Researcher: An asparagine in a target loop, hydrogen-bonded to the antibody's CDR-H3, marks this site. The target is an HTH marR-type domain-containing protein from Methanothrix, and the binder is an antibody Fv.

Target sequence: MQLLAEPIEAAPQSLQDRISYLEATIVQLKEENAAMAAAQAHFIENQEIQLKLIKQLRERAMKPANGTKTIARIAKIDEILKSRGATTLKELERILGIDRATMTRLLGKLDMRRYDLHARPGDEREKVLRLKAQIR

Starting design: VH: QVQLLESGAELARPGASVKLSCKASGYFFEYYWMQWVRQRPGQGLEWIGAIQPADDEIRYSQKFKGKATLTADTSSSTASMQLSSLASEDSAVYYCARGWNDMDYWGQGTSVTVSS VL: DIQMTQSPSSLSASLGGKVTITCKANQDIDNYLAWYQHKPGKGPRLLIYYTTSLTSGISSRFSGSGSGRDYSFSISNLEPEDAATYYCLQFFSLSRTFGGGTKLEIK

The predicted pose of the binder on its target:
Amino acid sequence: MQLLAEPIEAAPQSLQDRISYLEATIVQLKEENAAMAAAQAHFIENQEIQLKLIKQLRERAMKPANGTKTIARIAKIDEILKSRGATTLKELERILGIDRATMTRLLGKLDMRRYDLHARPGDEREKVLRLKAQIR
Amino acid sequence: QVQLLESGAELARPGASVKLSCKASGYFFEYYWMQWVRQRPGQGLEWIGAIQPADDEIRYSQKFKGKATLTADTSSSTASMQLSSLASEDSAVYYCARGWNDMDYWGQGTSVTVSS
Amino acid sequence: DIQMTQSPSSLSASLGGKVTITCKANQDIDNYLAWYQHKPGKGPRLLIYYTTSLTSGISSRFSGSGSGRDYSFSISNLEPEDAATYYCLQFFSLSRTFGGGTKLEIK
């Protein structure tokens, strides 16, 4: 009585015939396993290629030139100038907790249509920053 | 008033280098970025790069890396761009312009002609 | 680099009319966009900055709008002096990018 879904060829008459049949079946199963392993390797390789392409696409998005730290510092400058009026660069450095080099870089990124920068009367080395009138 | 005065027209042979200058007045040169833009004949505007004079922070368009070299001299309030290994496609009008975000003041342009 | 697709590449319009030019970015640029006018033999002239802000001394006939990736520029009540090439500029990224330009002719 066959227990499998499809008929097996009639049982071999000799032990030698049965051994040969089982050996052929083992070879077939080994070939099927090798084919499945190869297919699995291709699938994994394709997934790795897809992940690499996704990473490349994400890296192609351009980052903002005005980072969040710069935007926050500019907003703080505006707040200081609104509350205190005209303020020296040295005092802005002190309040913002930044050094002169960082202050100079930050000044370069201001929208100068919104600000006046001038030398202090009597001390040309001391610069003063203020918001232009009617800035909201 | 802000003024940007660019150097005079240049005529060069292929493979040569030229240095264009842009003299600024009417503002504190060291604090403001200076940008460079070109226009080839019959073409649109192309951004080249930008420099912040006070700390020589520089940004280049990828197309112009190795082609353009930006410098600034705060003592003379002059920004300069050197163009190297000139080819016919480098024939254009070159502009300097002030600003970090947008460019609010522009030079009059310098014509560069590369001919064999 | 951020690509800016400017449309149309050229147009012709009558005096007193109105034109609209568009720029589309291939990513969000958060209103970091300017509009320039360029006439032969002169340096470009800033008209509109930060999408909607009119430059001091520029006629209110010029206007800008938009957000995200899609931006528009309009000139109303066209005058002969408006014949020029117009460019958008994105300054969201460190590497700035101009649109391809729109040549406006007044007939």

How do they meet?

Modeller: That asparagine is Asn66. The VL chain lies along the stretch leading up to it, while VH also covers a helix, loop and strand running from target Thr104 to His118. Binder residues carry a VH or VL label, and numbering is sequential along each chain. Every structure and binding change here is computed from predicted interfaces, and none is measured.

Researcher: In the model, does VH F28D, in CDR-H1, tighten or loosen the complex?

Modeller: It loosens the modelled complex, so the starting design remains our baseline. VH Phe28 rests against target Leu117, His118 and Lys127, all in strands, whereas aspartate only grazes Leu117. A backbone hydrogen bond appears between VL Leu94 and target Lys63, but apparently does not make up for the lost ring.

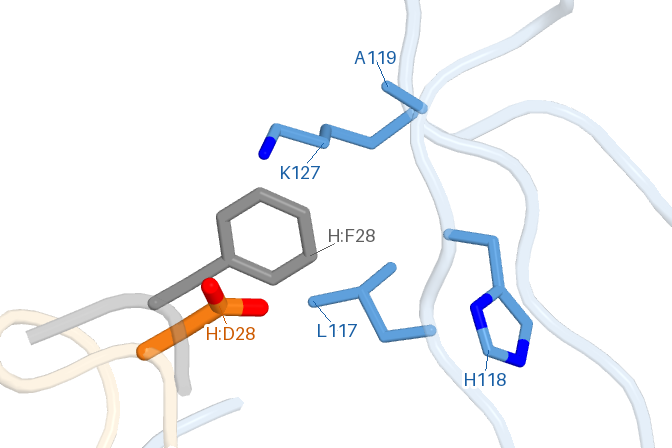
VH F28D, with the old side chain gray, the new one orange, and target Leu117, His118, Ala119 and Lys127 blue. The close-ups each come from a single predicted structure, whose polar contacts are dashed; the text goes by what most predictions agree on, which may be fewer bonds.

Researcher: Is predicted binding gained or reduced with VL L94S, in CDR-L3?

Modeller: Neither; it is about the same, and the baseline stays. VL Leu94 sits against target Ala65, while serine only brushes Lys63 and Ala65. VH Arg59 also ends up near the similarly charged target Lys109. The leucine side chain seems to contribute little in this design.

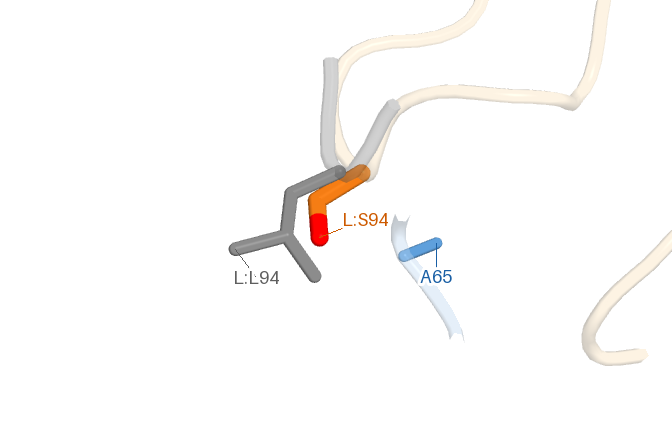
VL L94S beside target Ala65.

Researcher: Is binding expected to be worse or better with VH W100E, in CDR-H3?

Modeller: Far worse. VH Trp100 lies against target Ala65 and Lys109 and hydrogen-bonds to Asn66. With glutamate, the model cannot place the antibody reliably. A negative charge might look suited to Lys109, but it probably cannot replace the indole's broad surface and hydrogen-bond donor.

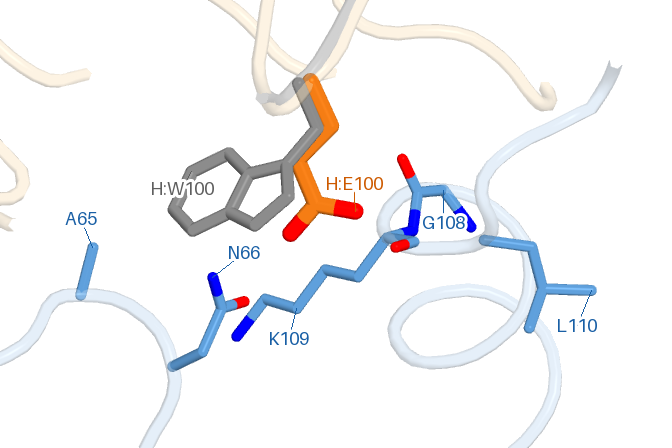
VH W100E laid onto the baseline pose, with target Ala65, Asn66, Gly108 and Lys109.

Researcher: Does VH W100L tighten or loosen the modelled complex?

Modeller: It loosens it greatly, again leaving no dependable pose. Leucine is hydrophobic, but smaller than tryptophan and without a side-chain donor for target Asn66. Together, these variants suggest that the position needs the ring's size, its hydrogen bond, or both.

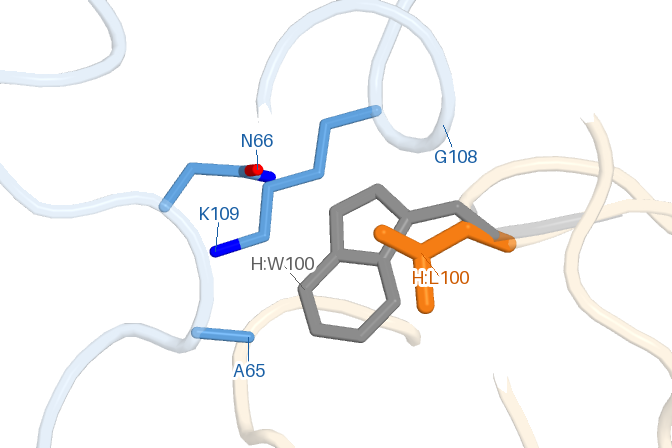
VH W100L overlaid on the baseline pose, near target Ala65, Asn66, Gly108 and Lys109.

Researcher: Is binding gained or reduced with VH F28I?

Modeller: Sharply reduced, in the prediction, with no trustworthy arrangement of the complex. A branched aliphatic side chain may fit target Leu117, His118 and Lys127 less well than a flat ring. The contacts do not explain why isoleucine fares worse than aspartate.

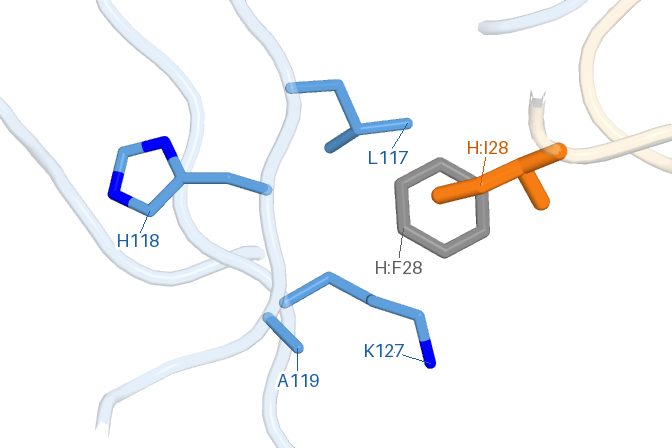
VH F28I placed on the baseline pose, with target Leu117, His118, Ala119 and Lys127.

Researcher: Is predicted binding worse or better with VH N101V, in CDR-H3?

Modeller: Much worse. VH Asn101 hydrogen-bonds to target Asn66, and the valine variant has no reliable pose. An amide can both donate and accept hydrogen bonds, while valine's side chain does neither, so the loss of that pairing is a plausible cause.

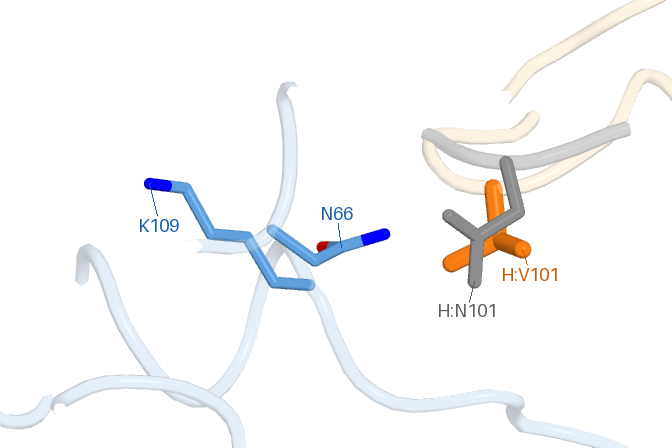
VH N101V laid onto the baseline pose, beside target Asn66 and Lys109.

Researcher: Does VH D55N, in CDR-H2, tighten or loosen the complex?

Modeller: It tightens the modelled complex, and this variant becomes the baseline. VH Asp55 packs against target Arg105 and forms a salt bridge with it, whereas neutral asparagine only skims Thr104 and Arg105. Elsewhere, VL Leu94 gains packing and a backbone hydrogen bond with target Lys63, and VL Ser95 meets target Ala61, while VL Gln27 loses its packing against target Met62. The local contacts do not explain the gain. The antibody may settle differently, to the benefit of CDR-L3.

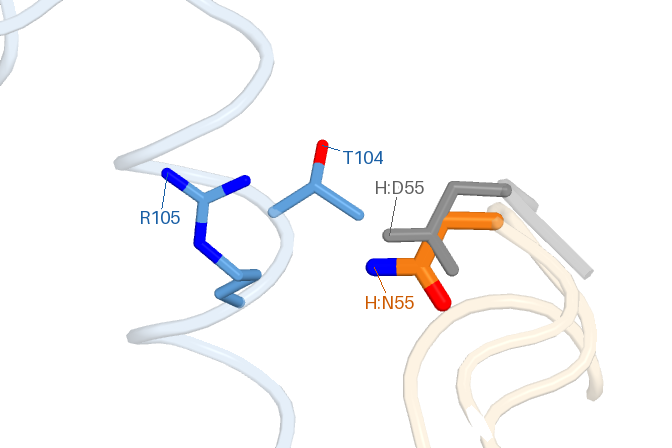
VH D55N beside target Thr104 and Arg105.

Researcher: On that baseline, is binding gained or reduced with VH Y31S, in CDR-H1?

Modeller: Predicted binding is greatly reduced. VH Tyr31 spans target Thr104 and Leu107 in the helix and Leu117 in the strand. With serine, no convincing pose emerges. It keeps a hydroxyl but is probably too short to cover this largely nonpolar patch.

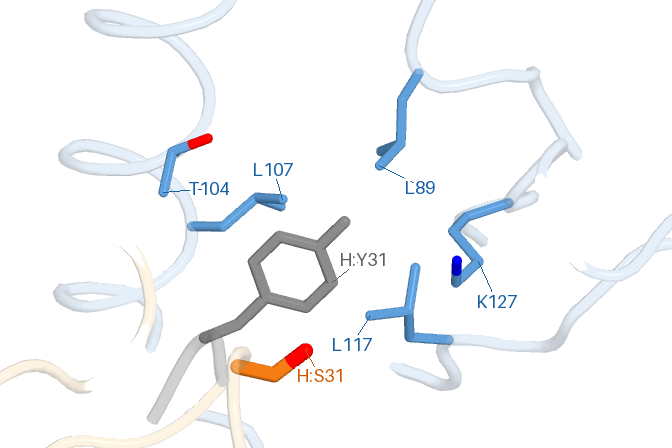
VH Y31S overlaid on the baseline pose, with target Leu89, Thr104, Leu107, Leu117 and Lys127.

Researcher: Is modelled binding worse or better with VH F28S?

Modeller: Far worse, and the antibody's placement becomes uncertain. Serine offers little surface to target Leu117, His118 and Lys127. Charged, aliphatic and small polar replacements all lose ground here, which points to the phenyl ring itself.

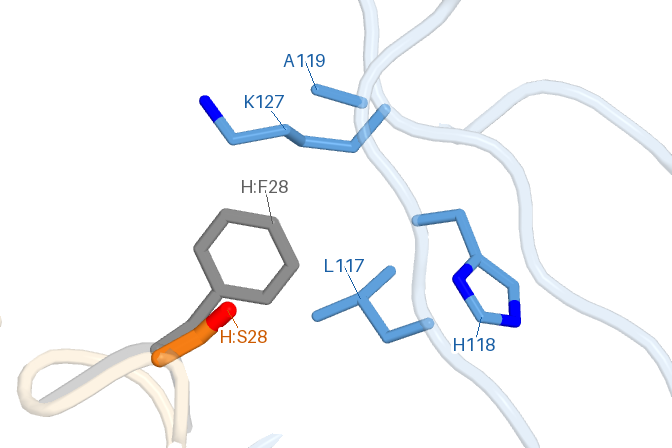
VH F28S placed on the baseline pose, near target Leu117, His118, Ala119 and Lys127.

Researcher: Does VH N101S tighten or loosen the predicted complex?

Modeller: It loosens it severely, with no dependable pose. Serine can form hydrogen bonds, unlike valine, so polarity alone seems insufficient. Pairing with target Asn66 probably depends on the reach and geometry of the VH Asn101 amide.

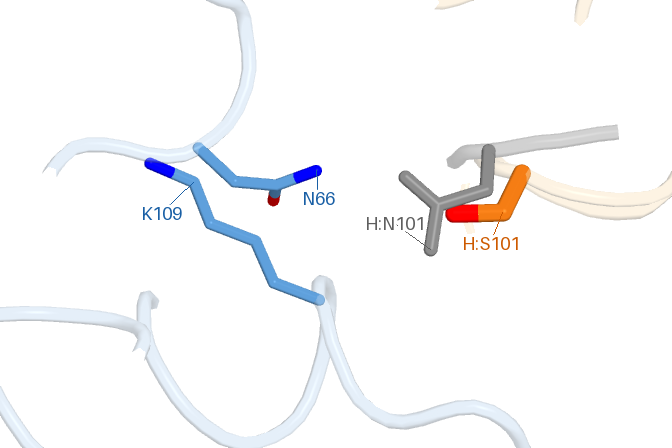
VH N101S laid onto the baseline pose, with target Asn66 and Lys109.

Researcher: Is binding gained or reduced with VH Y32L, in CDR-H1?

Modeller: Gained, in the prediction, so the mutation joins VH D55N in the baseline. Both tyrosine and leucine rest against target Met112, and the contacts alone do not account for the difference. A compact, wholly nonpolar side chain may simply fit the flexible methionine better.

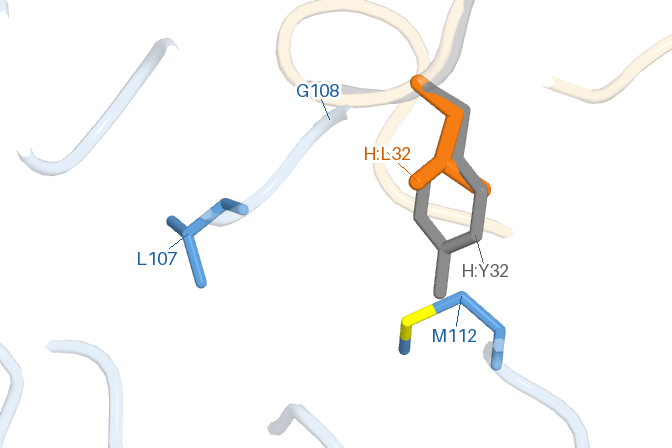
VH Y32L with target Leu107, Gly108 and Met112.

Researcher: Is binding expected to be worse or better with VH Y31D?

Modeller: Much worse, and the model cannot settle on a pose. Aspartate removes the ring that covers target Thr104, Leu107 and Leu117, and would put a charge beside the leucines. Since neutral serine also fares badly, lost packing is the likelier shared cause.

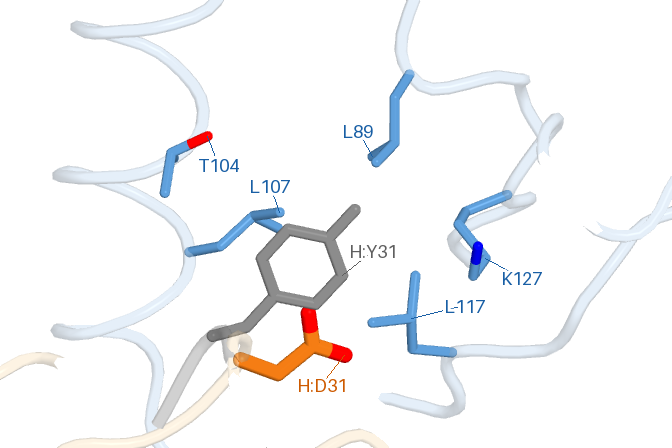
VH Y31D overlaid on the baseline pose, near target Leu89, Thr104, Leu107, Leu117 and Lys127.

Researcher: Does VL L94I tighten or loosen the complex?

Modeller: Neither; modelled binding is essentially unchanged, so leucine stays. Isoleucine keeps the backbone hydrogen bond to target Lys63 and the packing against Lys63 and Ala65. It adds packing and a backbone hydrogen bond with target Ala61, but extra contacts need not improve a prediction.

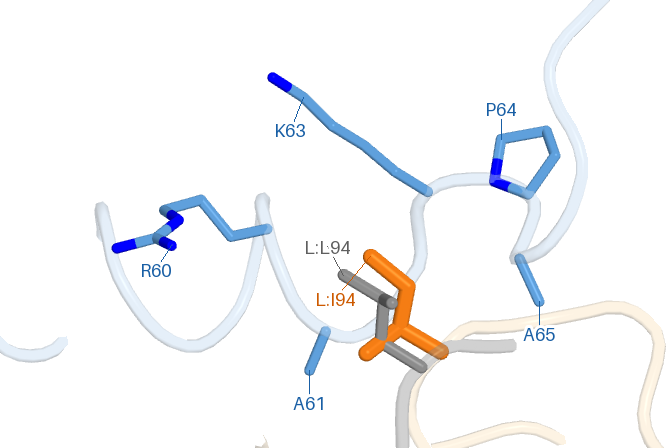
VL L94I with target Arg60, Ala61, Lys63, Pro64 and Ala65.

Researcher: Is predicted binding gained or reduced with VH R98I, in CDR-H3?

Modeller: Greatly reduced, with no reliable pose. VH Arg98 makes only glancing contact with target Met112, which does not explain so large a loss. An arginine at the base of CDR-H3 often supports the loop's shape, so the effect may be indirect.

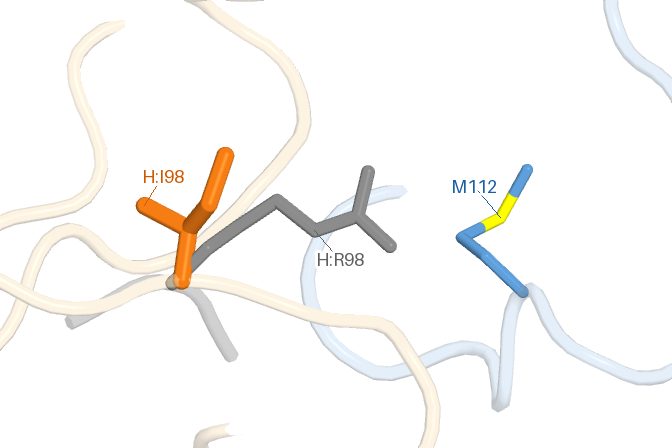
VH R98I placed on the baseline pose, beside target Met112.

Researcher: Is modelled binding worse or better with VH D102T, also in CDR-H3?

Modeller: Worse, so the baseline holds. VH Asp102 forms a salt bridge with target Arg113, while threonine makes no consistent target contact. VH Glu57 also loses its packing against target Arg105. The missing charge pair is the likely main cost.

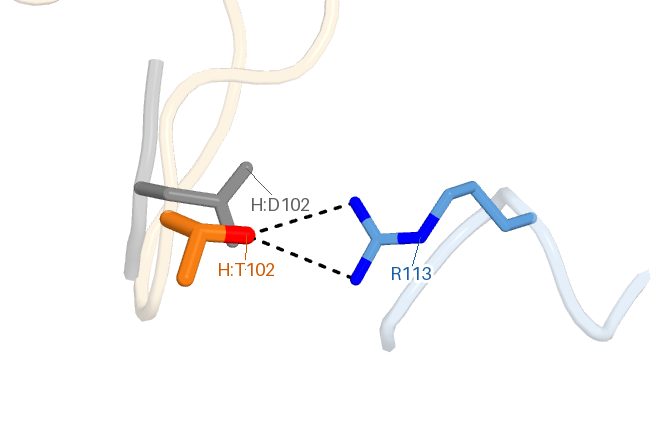
VH D102T beside target Arg113.

Researcher: Which design comes out best overall?

Modeller: The one carrying VH D55N/Y32L. It is predicted to bind far better than the start, with a confidently modelled interface. VH Glu57 now forms a salt bridge with target Arg105, and VH Gln62, in the framework, rests against target Leu57.

Final design: VH: QVQLLESGAELARPGASVKLSCKASGYFFEYLWMQWVRQRPGQGLEWIGAIQPANDEIRYSQKFKGKATLTADTSSSTASMQLSSLASEDSAVYYCARGWNDMDYWGQGTSVTVSS VL: DIQMTQSPSSLSASLGGKVTITCKANQDIDNYLAWYQHKPGKGPRLLIYYTTSLTSGISSRFSGSGSGRDYSFSISNLEPEDAATYYCLQFFSLSRTFGGGTKLEIK

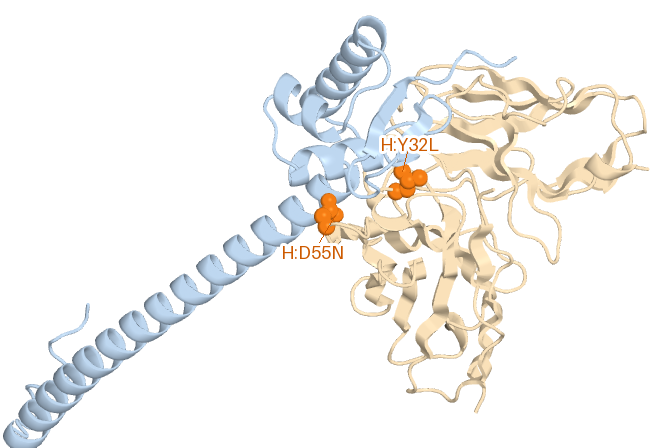
The whole final complex, with the target pale blue, the binder pale orange and the side chains changed by VH D55N/Y32L as orange spheres.

Researcher: What does this target want from a binder?

Modeller: The predictions favor aromatic side chains on its broad patches: VH Phe28 on target Leu117, His118 and Lys127, VH Tyr31 across Thr104, Leu107 and Leu117, and VH Trp100 against Ala65 and Lys109. They also favor an amide at VH 101 for target Asn66, a carboxylate at VH 102 for target Arg113, and arginine at VH 98, perhaps as loop support.

Leucine is preferred to tyrosine at VH 32, against target Met112, and asparagine to aspartate at VH 55, so each ring or salt bridge needs judging in its own setting. VL Phe92 and Leu94 hold the target loop through packing and backbone hydrogen bonds, with some side-chain freedom at VL 94. The predictions argue against giving up the rings at VH 28, 31 and 100, even for other hydrophobic residues, and against removing the amide or charges at VH 98, 101 and 102.